The starting design is a nanobody directed against a response regulator from Hyphomicrobiales. It is modelled with CDR2 lying across a largely hydrophobic patch and CDR3 running along a proline-rich loop and the adjoining strand. Every structure and every statement about binding here comes from computation rather than experiment.

Target sequence: MRTIDMSALSVLVADPNPYMVKIIRAMLRGYGITTIHEATDGAVALEAFKIHNVDIAIVDYALTTLNGIELTELLRGDEGSAHRYVPIIMLSAYTEKKRVVTARDAGITEFLRKPLCARDLYMRLLEVIENPRPFVQSAKYFGPDRRRQPDSNYADIERRAENTDDGFDSIHA

Starting nanobody sequence: QVQLQESGGGLVQPGGSLRLSCAASGTIFSRSQMGWYRQAPGKERELVASIFSNPILIYAESVEGRFTISRDNVKNTLYLQMNSLKPEDTAMYYCRDALRNSWGQGTQVTVSS

Predicted structure:
């Protein structure tokens, strides 16, 4: 396993279940992370971004007040703010394709199924840190490149940044 | 649009040192995920060192303890200090802004006796 010093990382954990928040905090502390911000609803989570420097957010899909999707959309839509680029790991006990696609289209960075183990969370954090996805902008989307690429070294900048070549509608649309 | 320009490559003997620089424009450096990658002939491009968020630093195992990544947010410049250079460090070295997927043109580092 590759060794990374995560001790200076600032992480937000947002989950409506306070026992889940405690479990995730314990995992993060086991990785050496000591700056951990906790939220049990989406409004508290959103406020944390205003108050703190958050390097990575771990967000439950089914947050209250603002769900994980709504929270993500607000962050990605906040033009001019640095937290617009924050990596978001979304957690859900439900991983049906419709739910995963909805989360991806909201602009999440990674999707992770519950129940969690410490190793799977660690490996997802490594992926986010070591293999960042470039952000892309279109009329309806701002967020990480939605294609799943396990190797970050070979991104084609021109094709990824300009992922459409539909130059013309069907002539007189 | 991010513009990246590397400098500081060259020919050195084993055990020598070089300092690479990458000048960046069009990015907010303090929140960018900046890094150095290298590509040796016939090999795939690989991560050497990166800054995920200030101050999280990431090094490839092959360079840990010998290379130091740093950045100057006032000058918008990323650095790679390379010490104790070995022949296997010979490669084209590239600067990257990972979030915007922008690459520099590269600077050649050659370590030979």
């Amino acid at each position: 396993m590759r060794t990374i010093d995560m001790s200076a990382l600032s992480v937000l954990v947002a989950d409506p279940n306070p026992y889940m928040v405690k479990i995730i905090r314990a995992m993060l502390r086991g990785y050496g992370i000591t700056t951990i911000h906790e939220a049990t609803d989406g409004a508290v989570a959103l406020e944390a971004f205003k108050i703190h420097n958050v390097d990575i957010a771990i967000v439950d899909y089914a947050l209250t007040t603002l769900n994980g999707i709504e929270l993500t959309e607000l962050l990605r839509g906040d033009e001019g703010s640095a937290h617009r680029y924050v990596p978001i790991i979304m957690l859900s006990a439900y991983t049906e394709k419709k739910r995963v696609v909805t989360a991806r289209d909201a602009g999440i960075t990674e999707f992770l199924r519950k129940p969690l183990c410490a190793r799977d969370l660690y490996m997802r954090l490594l992926e986010v840190i070591e293999n960042p996805r470039p952000f892309v902008q279109s009329a309806k989307y701002f967020g990480p490149d939605r294609r799943r690429q396990p190797d970050s070294n070979y991104a084609d900048i021109e094709r990824r940044a300009e992922n459409t070549d539909d130059g013309f509608d069907s002539i007189h649309a | 649009q991010v513009q990246l320009q590397e400098s500081g490559g060259g020919l050195v003997q084993p055990g020598g040192s070089l300092r690479l620089s990458c000048a960046a424009s069009g990015t907010i450096f303090s929140r960018s995920q900046m890094g150095w990658y290298r590509q040796a002939p016939g090999k795939e491009r690989e991560l050497v060192a990166s800054i995920f968020s200030n101050p999280i630093l990431i090094y490839a195992e092959s360079v840990e303890g010998r290379f130091t990544i740093s950045r100057d947010n006032v000058k918008n410049t990323l650095y790679l200090q390379m010490n104790s250079l070995k022949p296997e460090d010979t490669a084209m070295y590239y600067c990257r802004d990972a979030l915007r997927n922008s690459w520099g043109q590269g600077t050649q580092v050659t370590v030979s006796s």

Residues are numbered sequentially along each chain, not by an antibody scheme. In CDR2, Phe52, Ile56 and Ile58 cover target residues including Ile4, Leu9 and Ile129, while Ser53 hydrogen-bonds to the target's Asp55. CDR3 meets the target's Tyr85, Pro132, Pro134 and Phe135, and CDR1 reaches its Asn53, Ala82 and Pro132. Each candidate carries one swap in the binder and is compared with the working design, the best found up to that point.

The first candidate, R96F, replaces a CDR3 arginine that has no steady contact with the target. We'd expect this variant to bind more weakly than the starting design. No reliable pose emerges for it. The contacts offer no explanation, although a bulky ring might disturb the base of the loop.

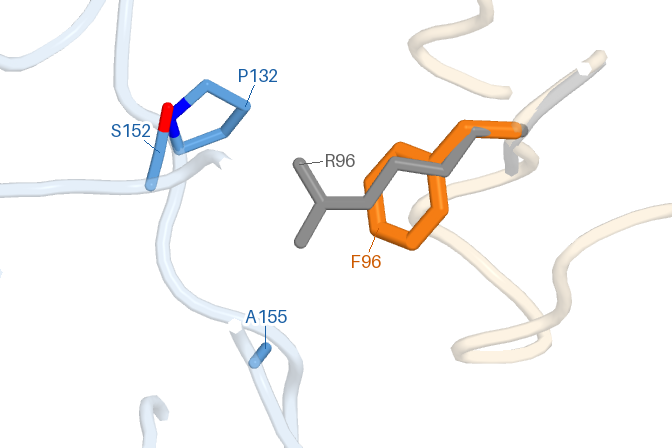
R96F is overlaid on the earlier design's pose near target Pro132, Ser152 and Ala155, with the old side chain gray, the new one orange and target residues blue. Dashes in these pictures mark polar contacts in a single prediction; the text counts only contacts that most of the models share.

I58H alters a CDR2 isoleucine resting against the target's Ile4, Ile129 and Glu130. The swap is a predicted setback for binding, and the complex cannot be placed with confidence. A polar imidazole is probably a poor partner for the target's isoleucines.

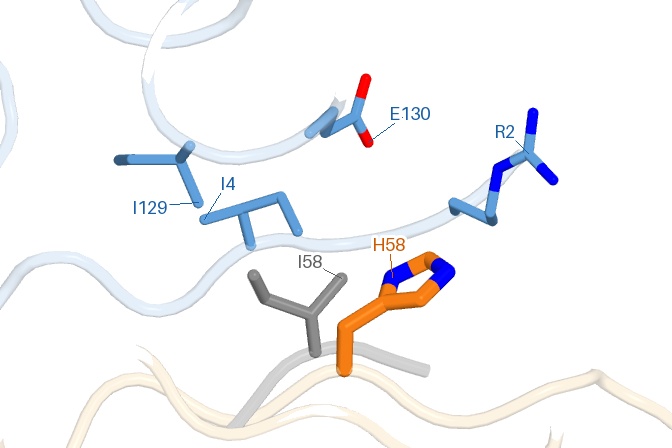
I58H is shown with target Arg2, Ile4, Ile129 and Glu130.

R96Q returns to the CDR3 arginine that lacks a lasting target contact. Here, predicted binding holds. Glutamine also makes no persistent contact, suggesting that the positive charge is dispensable. The starting sequence remains the working design.

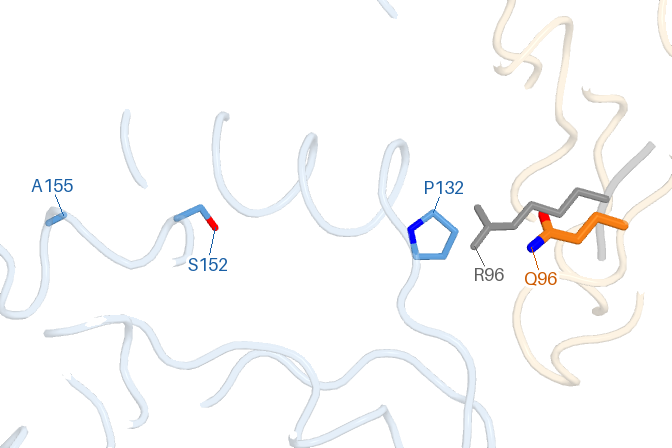
R96Q is shown with target Pro132, Ser152 and Ala155.

L99Y changes a CDR3 leucine that touches the target's Tyr85 and Phe135 and shares a backbone hydrogen bond with the latter. We'd expect much stronger binding from this variant, which becomes the working design. Tyrosine keeps those interactions and adds the target's Pro132. The pose also shifts, and the binder's Gln33 gains a hydrogen bond to the backbone of target Ile129. A broad ring plausibly fits this aromatic and proline surface better than leucine does.

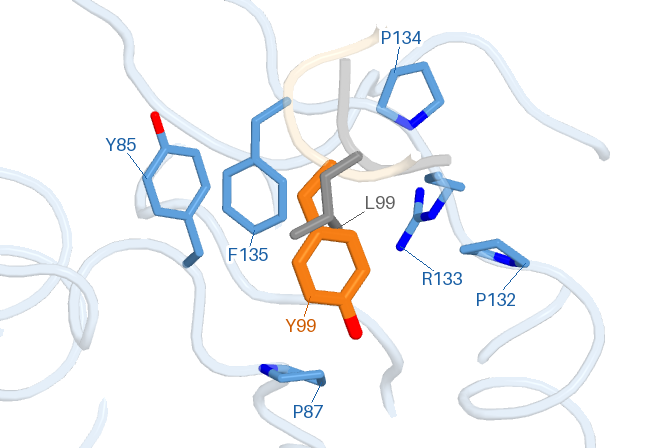
L99Y is shown with target Tyr85, Pro87, Pro132, Pro134 and Phe135.

Next door, R100L replaces an arginine lying against the target's Tyr85. The change is computed to be neutral for binding and is not kept. Leucine touches the same ring, so the contact probably depends more on hydrocarbon surface than on charge.

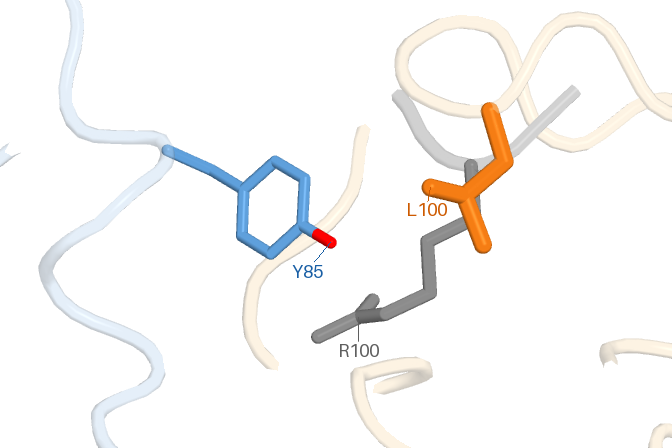
R100L is shown with target Tyr85.

In CDR1, R31K exchanges an arginine that hydrogen-bonds to the target's Asn53 and touches its Ala82. Modelled binding stays about level. Lysine reproduces both interactions, as might be expected of another long, flexible hydrogen-bond donor. Arginine stays in place.

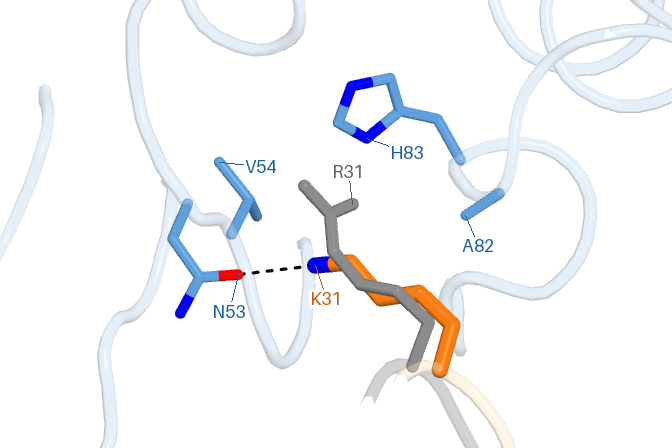
R31K is shown with target Asn53, Val54, Ala82 and His83.

F52W enlarges the CDR2 ring that sits among the target's Leu9, Ile56, Pro87 and Ile129. We'd expect weaker binding than the working design's. Tryptophan retains Pro87 and Ile129 and reaches Val128, but loses the target's Leu9 and Ile56. Although the binder's Arg31 gains packing against target Asn53, the indole seems too large to sit as phenylalanine does.

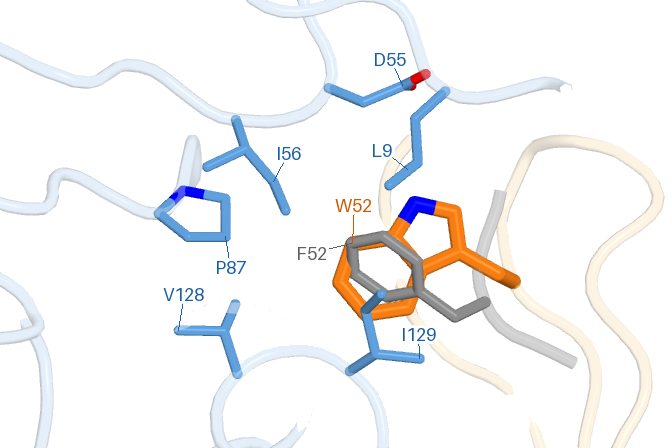
F52W is shown with target Leu9, Ile56, Pro87, Val128 and Ile129.

Y99R replaces the CDR3 tyrosine that contacts the target's Tyr85, Pro132 and Phe135 and bonds to the Phe135 backbone. This is a large predicted setback, with no dependable pose. A flexible, charged chain probably cannot stand in for a ring on this mostly nonpolar surface.

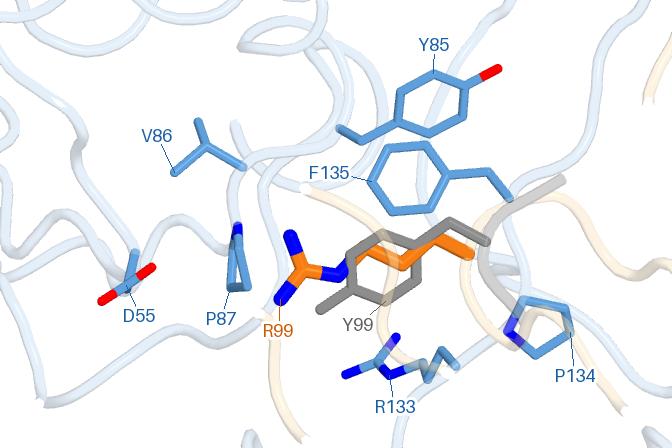
Y99R is shown with target Asp55, Tyr85, Pro87 and Phe135.

I56L rearranges the branching of a CDR2 isoleucine that, in the working design, touches the target's Leu9. Predicted binding is essentially unchanged. Leucine keeps that contact and also reaches target Ile129, but exchanging aliphatic side chains of equal size brings no evident gain. Isoleucine is retained.

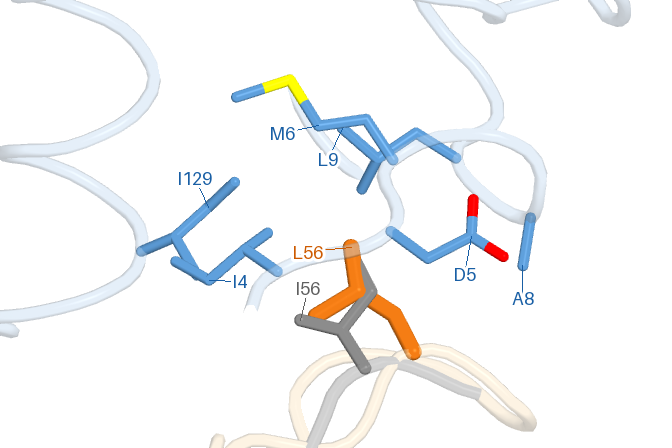
I56L is shown with target Met6, Ala8, Leu9 and Ile129.

I56V shortens the same isoleucine beside the target's Leu9. We'd expect this candidate to bind more strongly, and it becomes the working design. Valine touches both Ala8 and Leu9 of the target. The binder's Ser53 switches its hydrogen bond from target Asp55 to target Asn53, and the binder's Asn54 gains bonds to Asp55 and the Asn53 backbone, while its Phe52 loses Leu9. The smaller side chain may let CDR2 settle into a better hydrogen-bonding arrangement.

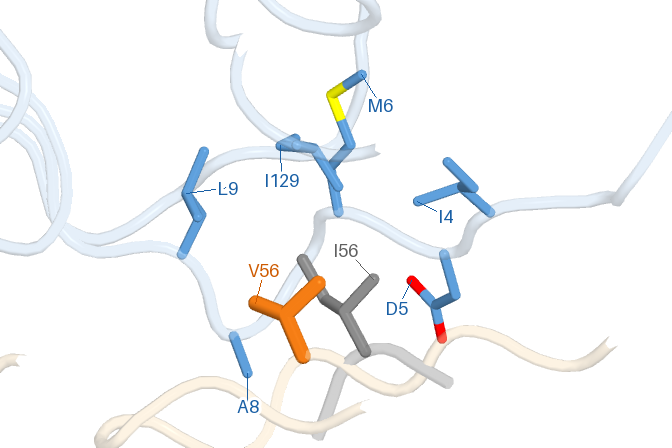
I56V is shown with target Met6, Ala8, Leu9 and Ile129.

F52Y adds a hydroxyl to the CDR2 phenylalanine, which now lies against the target's Asp55 and Ile129. In the model, the swap is a setback for binding. Tyrosine keeps Ile129 and trades Asp55 for Leu9, with no hydrogen bond appearing. Like tryptophan, it may bring more bulk and polarity than the site accommodates.

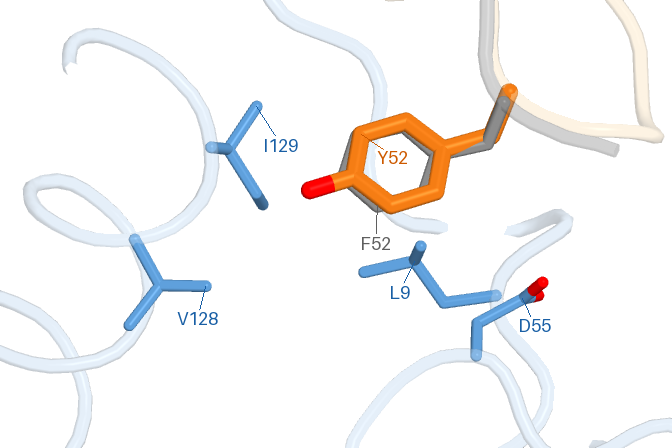
F52Y is shown with target Leu9, Asp55, Val128 and Ile129.

N101H replaces a CDR3 asparagine next to the target's Pro134. Predicted binding worsens. Histidine still touches the proline, but the binder's Ser53 and Asn54 lose their hydrogen bonds to target Asn53, and its Tyr99 loses a contact with target Pro87. The binder's Ile28 and Phe52 gain nonpolar contacts, apparently without compensating. The larger side chain may nudge the whole binder out of position.

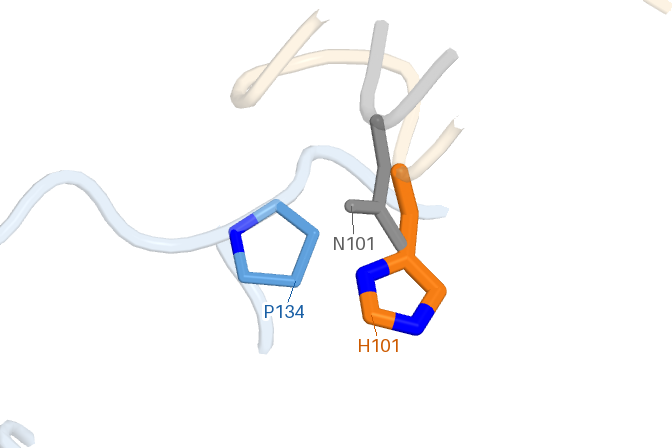
N101H is shown with target Pro134.

N54S trims the CDR2 asparagine that hydrogen-bonds to the target's Asn53 backbone and both touches and bonds to its Asp55. We'd expect binding on par with the working design's. Serine bonds to both residues, while the binder's Ser53 regains target Asp55 and its Phe52 regains target Leu9. Either small polar side chain appears adequate, and asparagine stays.

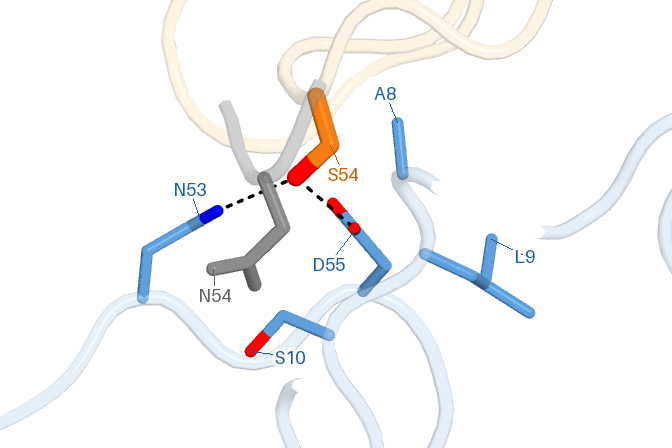
N54S is shown with target Ser10, Asn53 and Asp55.

Y99F removes the hydroxyl from the CDR3 tyrosine, now nestled among the target's Tyr85, Pro87, Pro132 and Phe135. The swap is computed to harm binding. Phenylalanine preserves these contacts and the backbone bond to Phe135. Elsewhere, the binder's Phe52 gains the target's Leu9 and Ile56, but its Ser53 and Asn54 lose their bonds to target Asn53. The hydroxyl may help set the pose, though it has no identified bonding partner and the local contacts leave the difference unexplained.

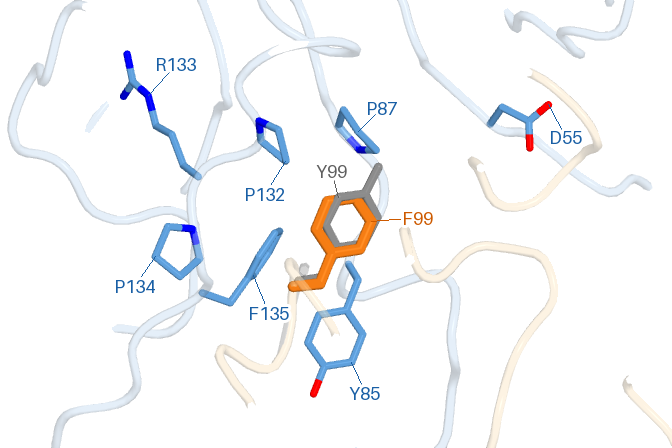
Y99F is shown with target Asp55, Tyr85, Pro87, Pro132 and Phe135.

N54R puts a long, charged side chain in place of the asparagine bonded to the target's Asn53 and Asp55. Modelled binding declines. Despite the nearby aspartate, arginine forms no stable contact. The binder's Ser53 moves from target Asn53 to Asp55 and its Phe52 gains packing, but its Val56 and Tyr99 lose target Ala8 and Pro87, respectively. Arginine is probably too long for the close bonds that asparagine and serine make.

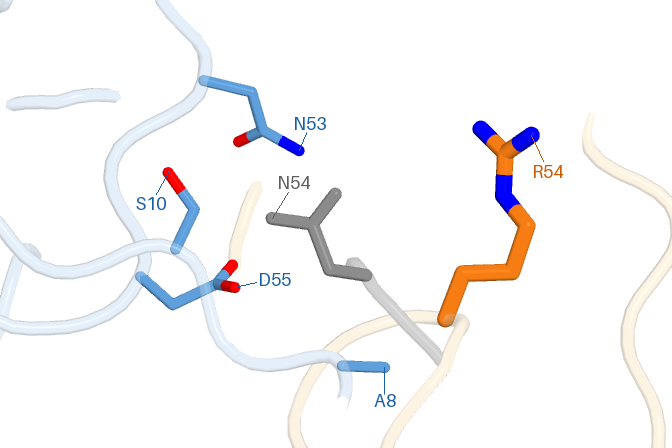
N54R is shown with target Ser10, Asn53 and Asp55.

A98I enlarges a CDR3 alanine that touches the target's Pro132. We'd expect stronger binding, and this candidate becomes the working design. Isoleucine meets the same proline, plausibly covering more of its nonpolar ring. The binder's Phe52 regains target Leu9, and the backbone of its Tyr59 bonds to target Arg2, while its Ile58 and Tyr99 lose target Ile4 and Pro132, respectively.

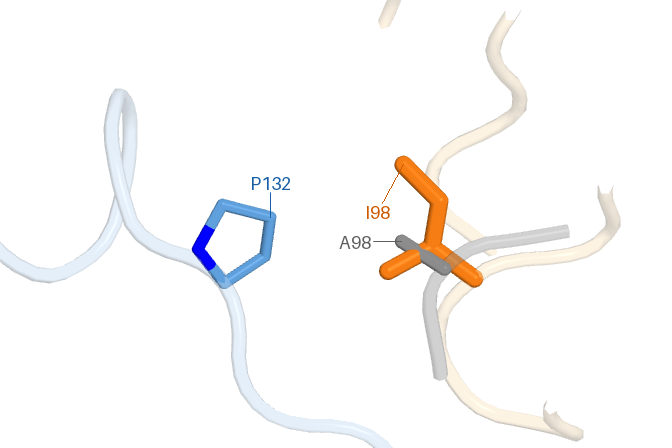
A98I is shown with target Pro132.

I98N replaces that isoleucine against the target's Pro132 with a polar residue of similar size. It is a predicted setback for binding. Asparagine still touches the proline, but the bond from the binder's Tyr59 backbone to target Arg2 disappears. Taken with the alanine result, this suggests that the position benefits from bulk that is hydrophobic.

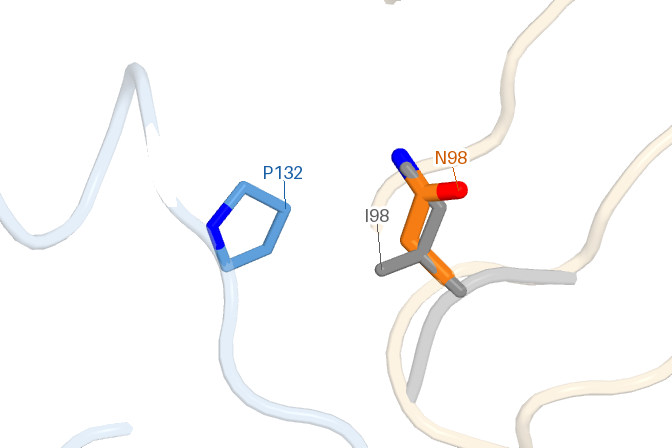
I98N is shown with target Pro132.

The best design overall carries L99Y, I56V and A98I. It has a confidently modelled interface and is predicted to bind far better than the starting nanobody.

Final nanobody sequence: QVQLQESGGGLVQPGGSLRLSCAASGTIFSRSQMGWYRQAPGKERELVASIFSNPVLIYAESVEGRFTISRDNVKNTLYLQMNSLKPEDTAMYYCRDIYRNSWGQGTQVTVSS

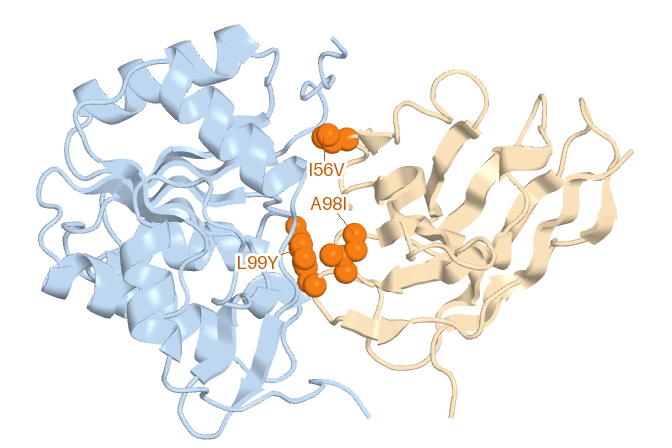
The final complex is shown with the target pale blue, the binder pale orange and the side chains that differ from the start as orange spheres.

Against this target, the predictions favor an interface carried by CDR3 and CDR2. In CDR3, they prefer tyrosine at position 99, lying against the target's Tyr85, Pro87 and Phe135 with a backbone bond to Phe135, and a sizeable aliphatic residue at 98 against the target's Pro132. In CDR2, they favor phenylalanine at 52, the compact valine at 56 and isoleucine at 58 over the target's Leu9 and Ile129 patch, with a small polar residue at 54 bonding to the target's Asn53 and Asp55. Lysine at binder position 31, glutamine at 96 and leucine at 100 are tolerated without predicted gain.

The predictions disfavor larger or more polar rings at binder position 52, histidine at 58 or 101, arginine at 54, phenylalanine at 96 and asparagine at 98. At position 99, even removing the hydroxyl is expected to weaken binding, and arginine is the substitution most clearly to avoid.